The target is a cobalamin biosynthesis protein from Halobacteria.

Target sequence: MSDAISGLDAPDSLVEASPEAAYLWGRVAGDGHVDGDTVVVRAGEATAADRLAALFGATDIDRDRRVTEREYAHNTAVMRTSDEFTVRATTPVARQAAAAFGLPAAGETGGYRFDALTAHRRELLRGIVEGCGTVCYKSDANAVGISVVHDDRALLEAVQNHLDAVVVDAPYGGVNQTSSGGYWFGVADDAGPALGEWLYDGVDDSGLFAPQRRQKIESSIRRVRGGGDE

Starting nanobody, numbered sequentially along the chain: QVQLQESGGGLVQPGGSLRLSCAASGSIDSILIMGWYRQAPGKQREQVATITFTGRTKYADSVKGRFTISRDNAKNTVYLQMNSLKPEDTAVYYCNADYVGRSNSLQESWGQGTQVTVSS

Co-folded model of the target and the binder:
Amino acid sequence: MSDAISGLDAPDSLVEASPEAAYLWGRVAGDGHVDGDTVVVRAGEATAADRLAALFGATDIDRDRRVTEREYAHNTAVMRTSDEFTVRATTPVARQAAAAFGLPAAGETGGYRFDALTAHRRELLRGIVEGCGTVCYKSDANAVGISVVHDDRALLEAVQNHLDAVVVDAPYGGVNQTSSGGYWFGVADDAGPALGEWLYDGVDDSGLFAPQRRQKIESSIRRVRGGGDE
Amino acid sequence: QVQLQESGGGLVQPGGSLRLSCAASGSIDSILIMGWYRQAPGKQREQVATITFTGRTKYADSVKGRFTISRDNAKNTVYLQMNSLKPEDTAVYYCNADYVGRSNSLQESWGQGTQVTVSS
């Protein structure tokens, strides 16, 4: 009943290779952690949070909503909120996935052993980019910027290794430290549109994506290509 | 180029609250992370709180549970809500942004700072 609202079914196994496992553990690597029998993963929108929760298929899933900001618009006292969600699942699969894929506890460095998920590298990278990637249209360069930012340098290096193996030519810069002590790298400006298209190819069939993150990439690509509706 | 403008500093009693704001302008679509740093007289500048474009936050241990960073992407503004203020929170607070510049390079901007004084 509740899973029908999300449109996703939990897979038979989250530790065997599948598009669902690759996407979920990519999201957890990007914006979550695993601590004992608990998986925590964040999402910036309700639909994405519901989809992530559905992949666990468990009744012990907690989901939090947070209002993190407020603004006024002129049209008088209009209040806007930004919802951020945390999906928490307590399940034995958490410990199994941490062991299988090298997913870290909060604040620790992961091993990110994603070799078992390479048949689903698109879903893996989509999950990671949705978790800790940024997408912007760069008007000065008429390009789509895709960058990855994270406290764990090992995750960024794992992403670069996977980018080396995708069918799209997606060169990238070196990993550099941010002012906050985390790390960052960016994909070459002229590779952004092709990589963005590849990341989201086929998602309508699977439902393994965050709708607002997809919309941001697609709108950025449209701007590079001259805004096809005007 | 990203420009940052802080506001909201002032004098407050111990136990009180302040809310700092930092508005970003310029090449704002390229901002990866924004944050607050502080420097007390005779001390090194220290990170207080950061927030990424995706909303992930990080806090210094000394402020965890008392300070909250948040953002309003529509206004390109981050806030630092500071509760239960202590005299040791007295410092100049600086806004900072990391952003992607031309040639896919990481760039950094700082605000000019706003004074927070917690009087005993």

Nothing here was measured in a lab: every structure and outcome is a computer prediction.

## D29R, R56W and S105R

What do these mutations do together? The binder's R56 forms a salt bridge with target D31 and hydrogen-bonds to target G30, while D29 and S105 only graze the surface.

The calculation strongly disfavors the mutant and finds no reliable binding pose. Losing the salt bridge may contribute, though the mutations cannot be separated.

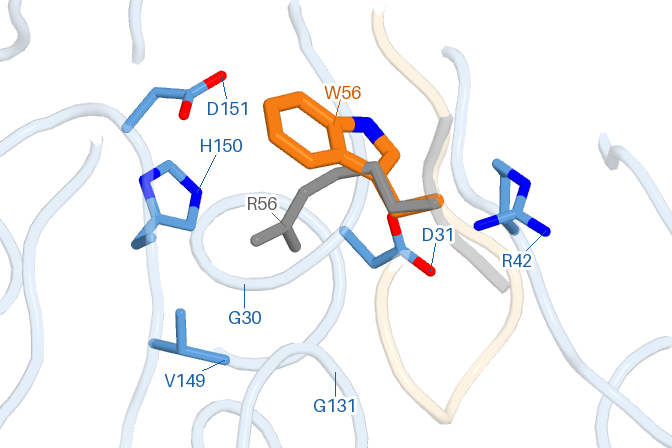
R56W near target G30 and D31, overlaid on the parent's pose, with the old side chain gray, the new one orange and the target blue. Each close-up shows one of several predicted models, with close polar atoms joined by dashes; the text counts only contacts that most of the models share.

## G55S

Is there room for serine at the binder's G55, whose backbone hydrogen-bonds to target R42?

Apparently so: the mutation is expected to enhance affinity and joins the parent sequence. S55 rests against target E84 and hydrogen-bonds to it, probably because a small hydroxyl suits that carboxylate.

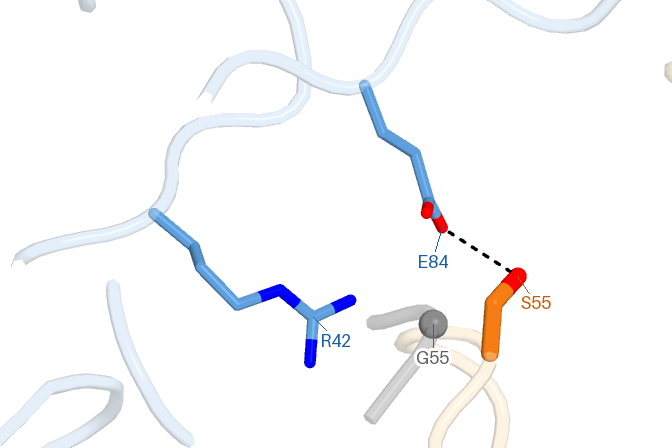
G55S beside target R42 and E84.

## K58E

What if the binder's K58, which pairs with target D151 and bonds to the target's S180 backbone, reverses its charge?

The predicted loss is large, with no dependable pose. Glutamate probably turns attraction to D151 into repulsion, and it cannot donate lysine's hydrogen bond.

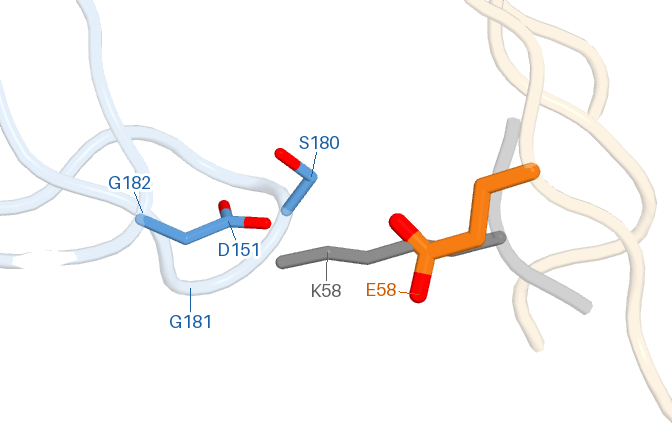
K58E near target D151 and S180.

## S55G, K58R and E108D

How does this combination compare? The binder's S55 bonds to target E84, K58 pairs with target D151, and E108 brushes target S179.

The mutant is less likely to bind, by the model. R58 keeps lysine's contacts and D108 bonds to S179, but G55 gives up the E84 bond, one plausible cost.

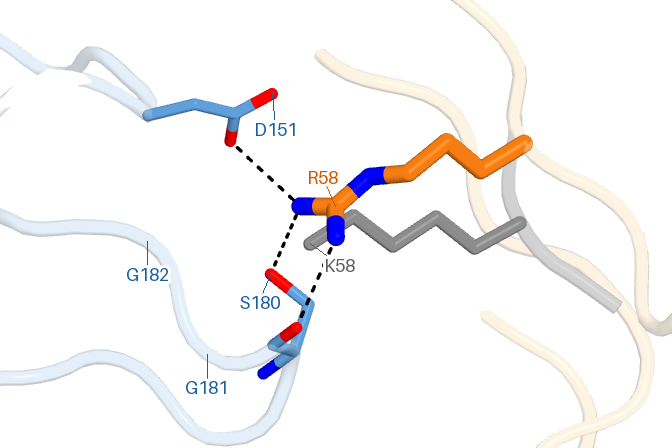
K58R near target D151 and S180.

## L106Y

Can tyrosine replace the binder's L106, which lies against target W184 from the third binding loop, CDR3?

The calculation heavily disfavors it and cannot place the binder with confidence. The rigid ring may be too bulky for the space beside W184.

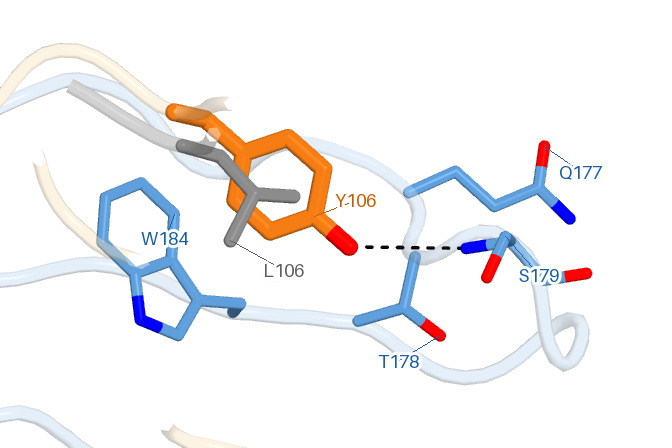
L106Y beside target T178 and W184.

## T54N, S55G and R102S

What happens when both CDR2 and CDR3 change? The binder's T54 backbone bonds to target R42, S55 bonds to target E84, and R102 leans on target D140.

This is a predicted gain, and all three mutations enter the parent sequence. N54 keeps the R42 bond and adds one to the target's G131 backbone, while binder G101 bonds to target K138. These additions may outweigh the contacts that G55 and S102 give up.

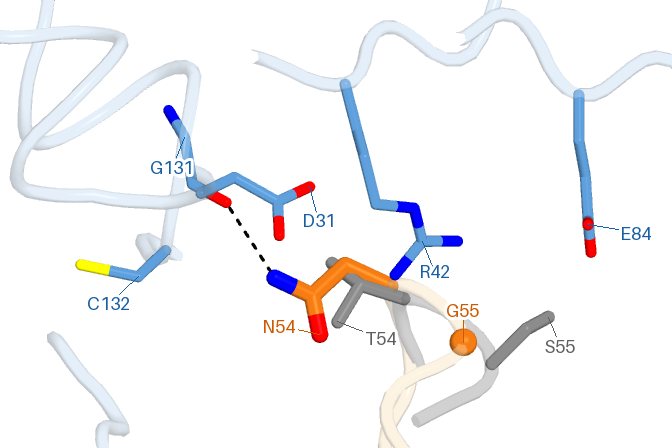
T54N and S55G near target R42, E84 and G131.

## L32G, I33A and E108N

Can CDR1 manage with smaller side chains? The binder's L32 covers target T134 and W184, and I33 meets target T178 and S180. Over in CDR3, E108 skims target S179.

Affinity is expected to fall sharply, and no convincing pose emerges. Stripping away hydrophobic packing is a possible cause, though no mutation is isolated.

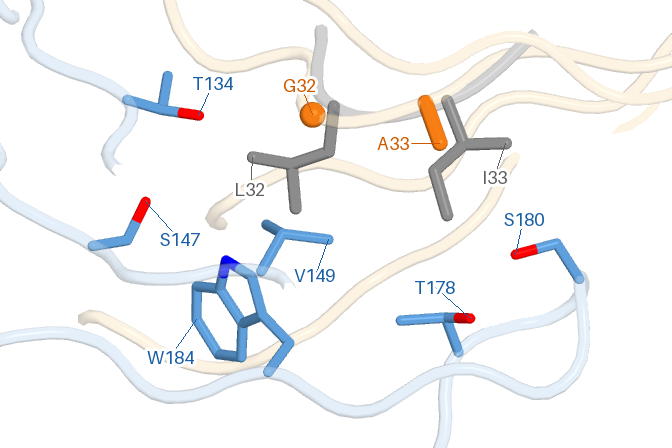
L32G and I33A near target T134, T178, S180 and W184.

## R56H, S105L and L106I

How do these substitutions fare? The binder's R56 pairs with target D31, S105 grazes target W184, and L106 sits against target T178 and W184.

The mutant is much less likely to bind, by the model. H56 loses the salt bridge, L105 makes no lasting contact, and I106 keeps only W184. Shorter and mostly uncharged, histidine is probably a poor stand-in for arginine.

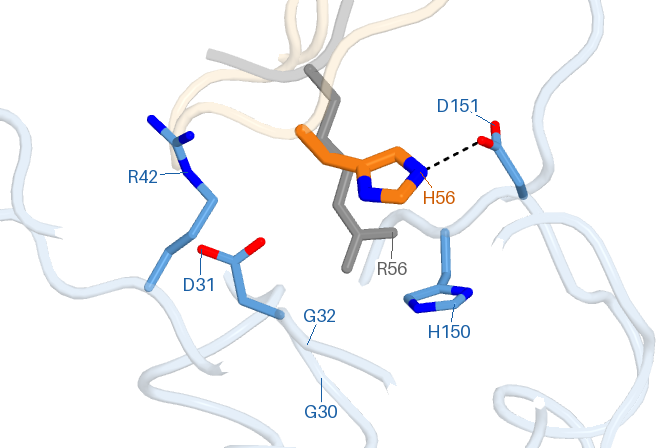
R56H near target D31 and D151.

## G101S, N104R and L106F

Does CDR3 have space for larger residues? The binder's G101 bonds to target K138, N104 bonds to the target's V187 backbone, and L106 contacts target T178 and W184.

The result is a large predicted loss, without a trustworthy pose. F106 may crowd the site as tyrosine seemed to, but its companions could also be responsible.

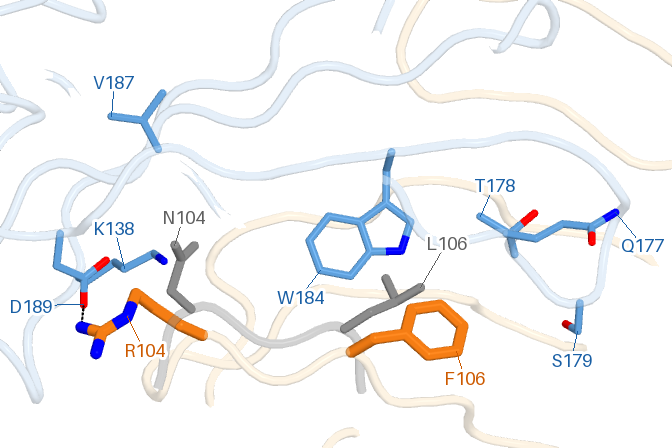
N104R and L106F near target K138, W184 and V187.

## S30I, I33S and Q107E

What if an isoleucine moves within CDR1? The binder's S30 just reaches target C136, I33 lies on target T178 and S180, and Q107, in CDR3, has no stable contact.

The calculation favors the mutant, which becomes the parent sequence. I30 settles onto target T134 and C136, S33 only brushes S180, and E107 stays free. Binder N104 also gains a bond to target K138. The new hydrophobic packing at position 30 may be what helps, though it is not tested alone.

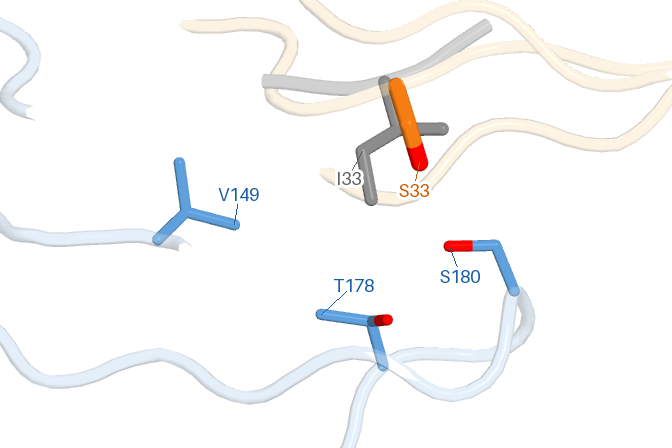
I33S near target T178 and S180.

## F53H

Can histidine substitute for the binder's F53, which spreads over target C132, G133, T134 and V149?

Predicted binding is essentially unchanged, so the parent sequence stays. H53 still covers C132 and T134 and bonds to the G133 backbone, perhaps offsetting the lost V149 contact.

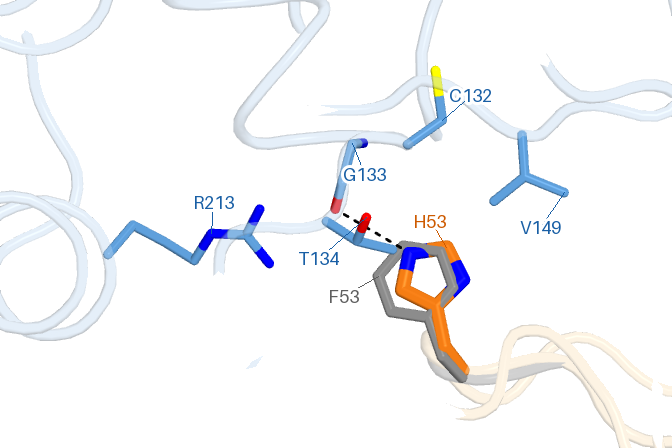
F53H beside target C132, G133, T134 and V149.

## F53M, N96D and V100R

What about methionine there, alongside new charges? The binder's F53 covers the target's C132 patch, N96 skims target S179, and V100 rests on target W184.

The calculation strongly disfavors this mutant. The pose shifts and M53 retains only T134. D96 bonds to S179, and R100 pairs with target D189 but approaches the positive target K138. These additions may come at the expense of the original fit.

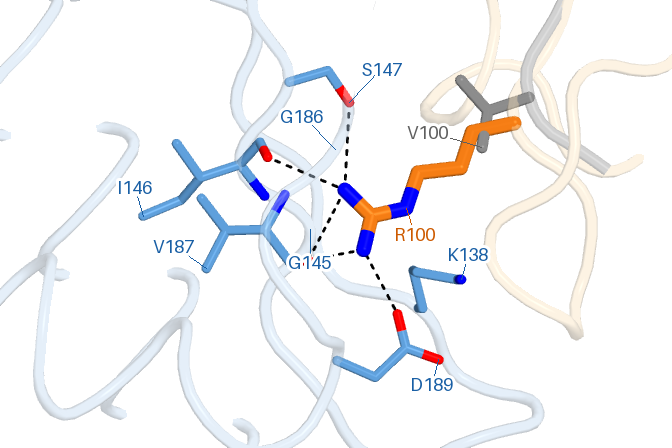
V100R near target K138, S147 and D189.

## N54H

Does a ring suit position 54, where the binder's asparagine bonds to target R42 and G131?

A steep drop in affinity is predicted. H54 bonds instead to target G133 and R213, and the pose moves, taking binder F53 off target C132. The larger side chain seems to disturb its neighbor's packing.

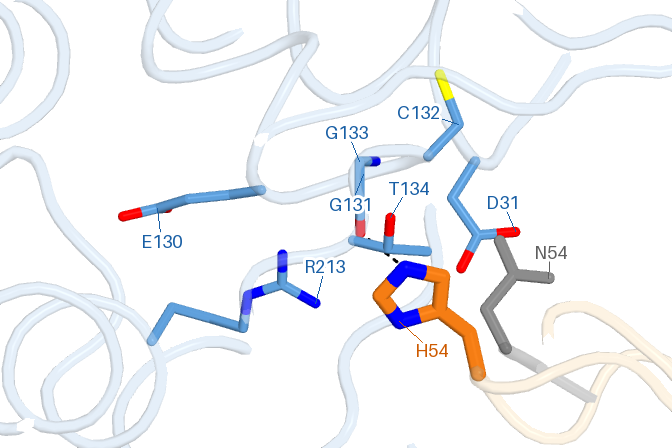
N54H near target G131, C132, G133 and R213.

## F53I, R56F and E108L

Can hydrophobic replacements serve here? The binder's F53 covers the target's C132 patch, R56 pairs with target D31, and E108 now bonds to target S179.

By the model, the mutant is far less likely to bind. I53 keeps only T134, F56 rests on target D151, and L108 loses the hydrogen bond. Nonpolar side chains probably cannot satisfy the polar partners left behind.

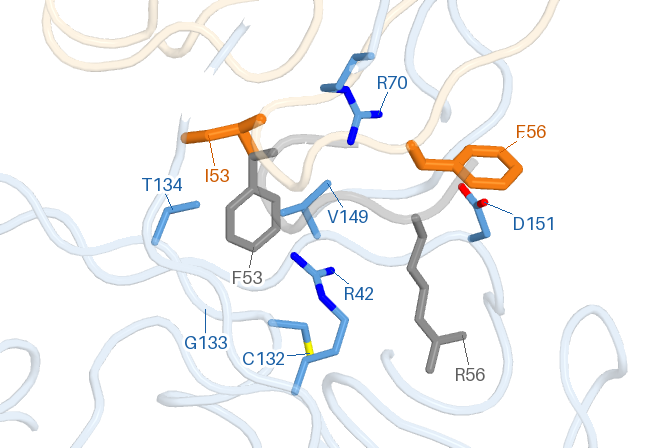
F53I and R56F near target T134, V149 and D151.

## F53P

Will proline's ring do the job of the binder's F53 on target C132, G133, T134 and V149?

It brings a large predicted loss. P53 scarcely reaches T134, probably because its ring folds back onto the backbone, which it may also distort.

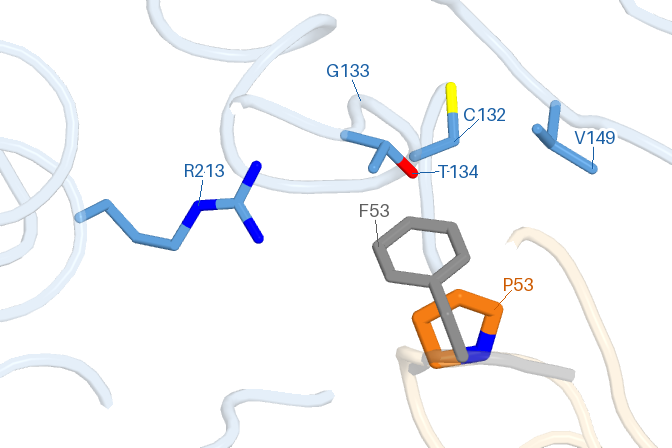
F53P near target C132, T134 and V149.

## I30L, F53L and L106R

What follows when these packing residues change together? The binder's I30 contacts target T134 and C136, F53 covers the target's C132 patch, and L106 meets target N176, T178 and W184.

Expected affinity falls steeply, with no credible pose. Burying a charge at 106 could be costly, as could losing the ring at 53.

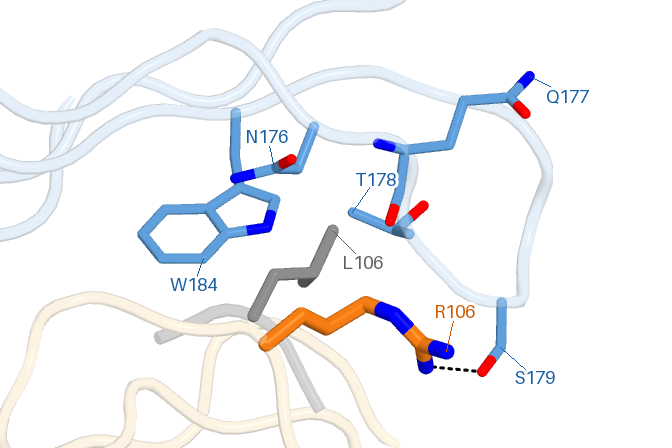
L106R near target N176, T178 and W184.

## D29E, F53Y and N96F

How does tyrosine fare in this company? The binder's F53 covers the target's C132 patch, D29 grazes the target from C136 to S139, and N96 skims target S179.

The calculation disfavors the mutant. Y53 keeps the packing and adds bonds to the C132 and G133 backbone, F96 lies on target S179 and S180, and E29 brushes target K138. The contacts do not explain the loss.

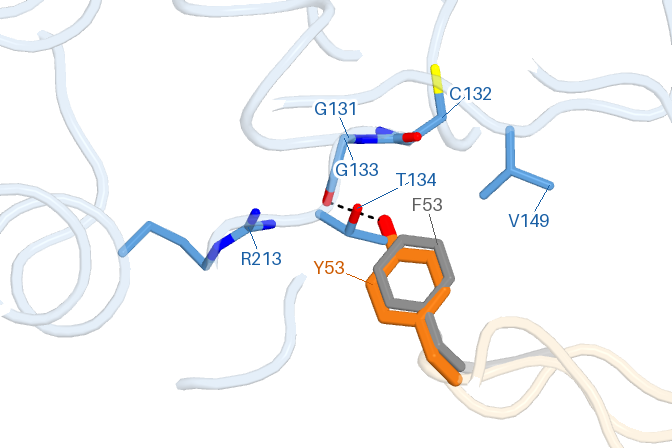
F53Y beside target C132, G133, T134 and V149.

## What this target wants

The best design carries S30I, I33S, T54N, R102S and Q107E. The calculation favors it by a wide margin over the start and is confident in its interface.

Its sequence: QVQLQESGGGLVQPGGSLRLSCAASGSIDIILSMGWYRQAPGKQREQVATITFNGRTKYADSVKGRFTISRDNAKNTVYLQMNSLKPEDTAVYYCNADYVGSSNSLEESWGQGTQVTVSS

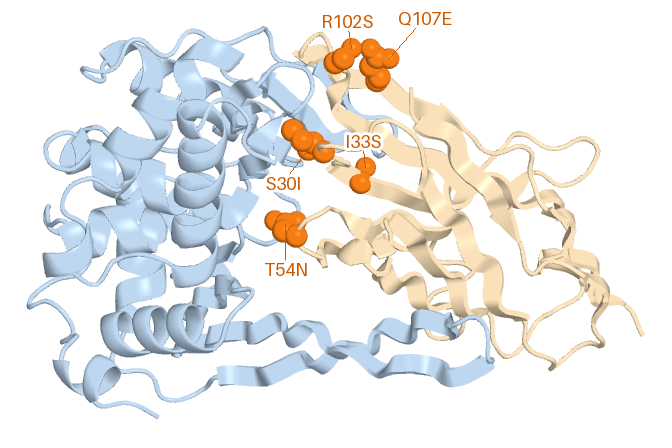
The final complex, with the target pale blue, the binder pale orange and side chains that differ from the start as orange spheres.

The predictions favor a flat ring at binder position 53, phenylalanine or histidine, over target C132 and T134, with asparagine at 54 reaching target G131. They favor positive residues at 56 and 58, facing target D31 and D151.

In the preferred model, binder L32, V100 and L106 gather on target W184, and I30 covers target T134 and C136. Polar groups complete the fit: binder Y37, D98 and E108 bond to target S179, and binder N104 to target K138 and V187.

The clearest things to avoid, by prediction, are glutamate at 58, tyrosine at 106, proline at 53 and histidine at 54. Replacing R56 or L32 also looks risky, though only combined mutations test this. Extra hydrogen bonds alone do not ensure a predicted gain, particularly when they disturb existing packing.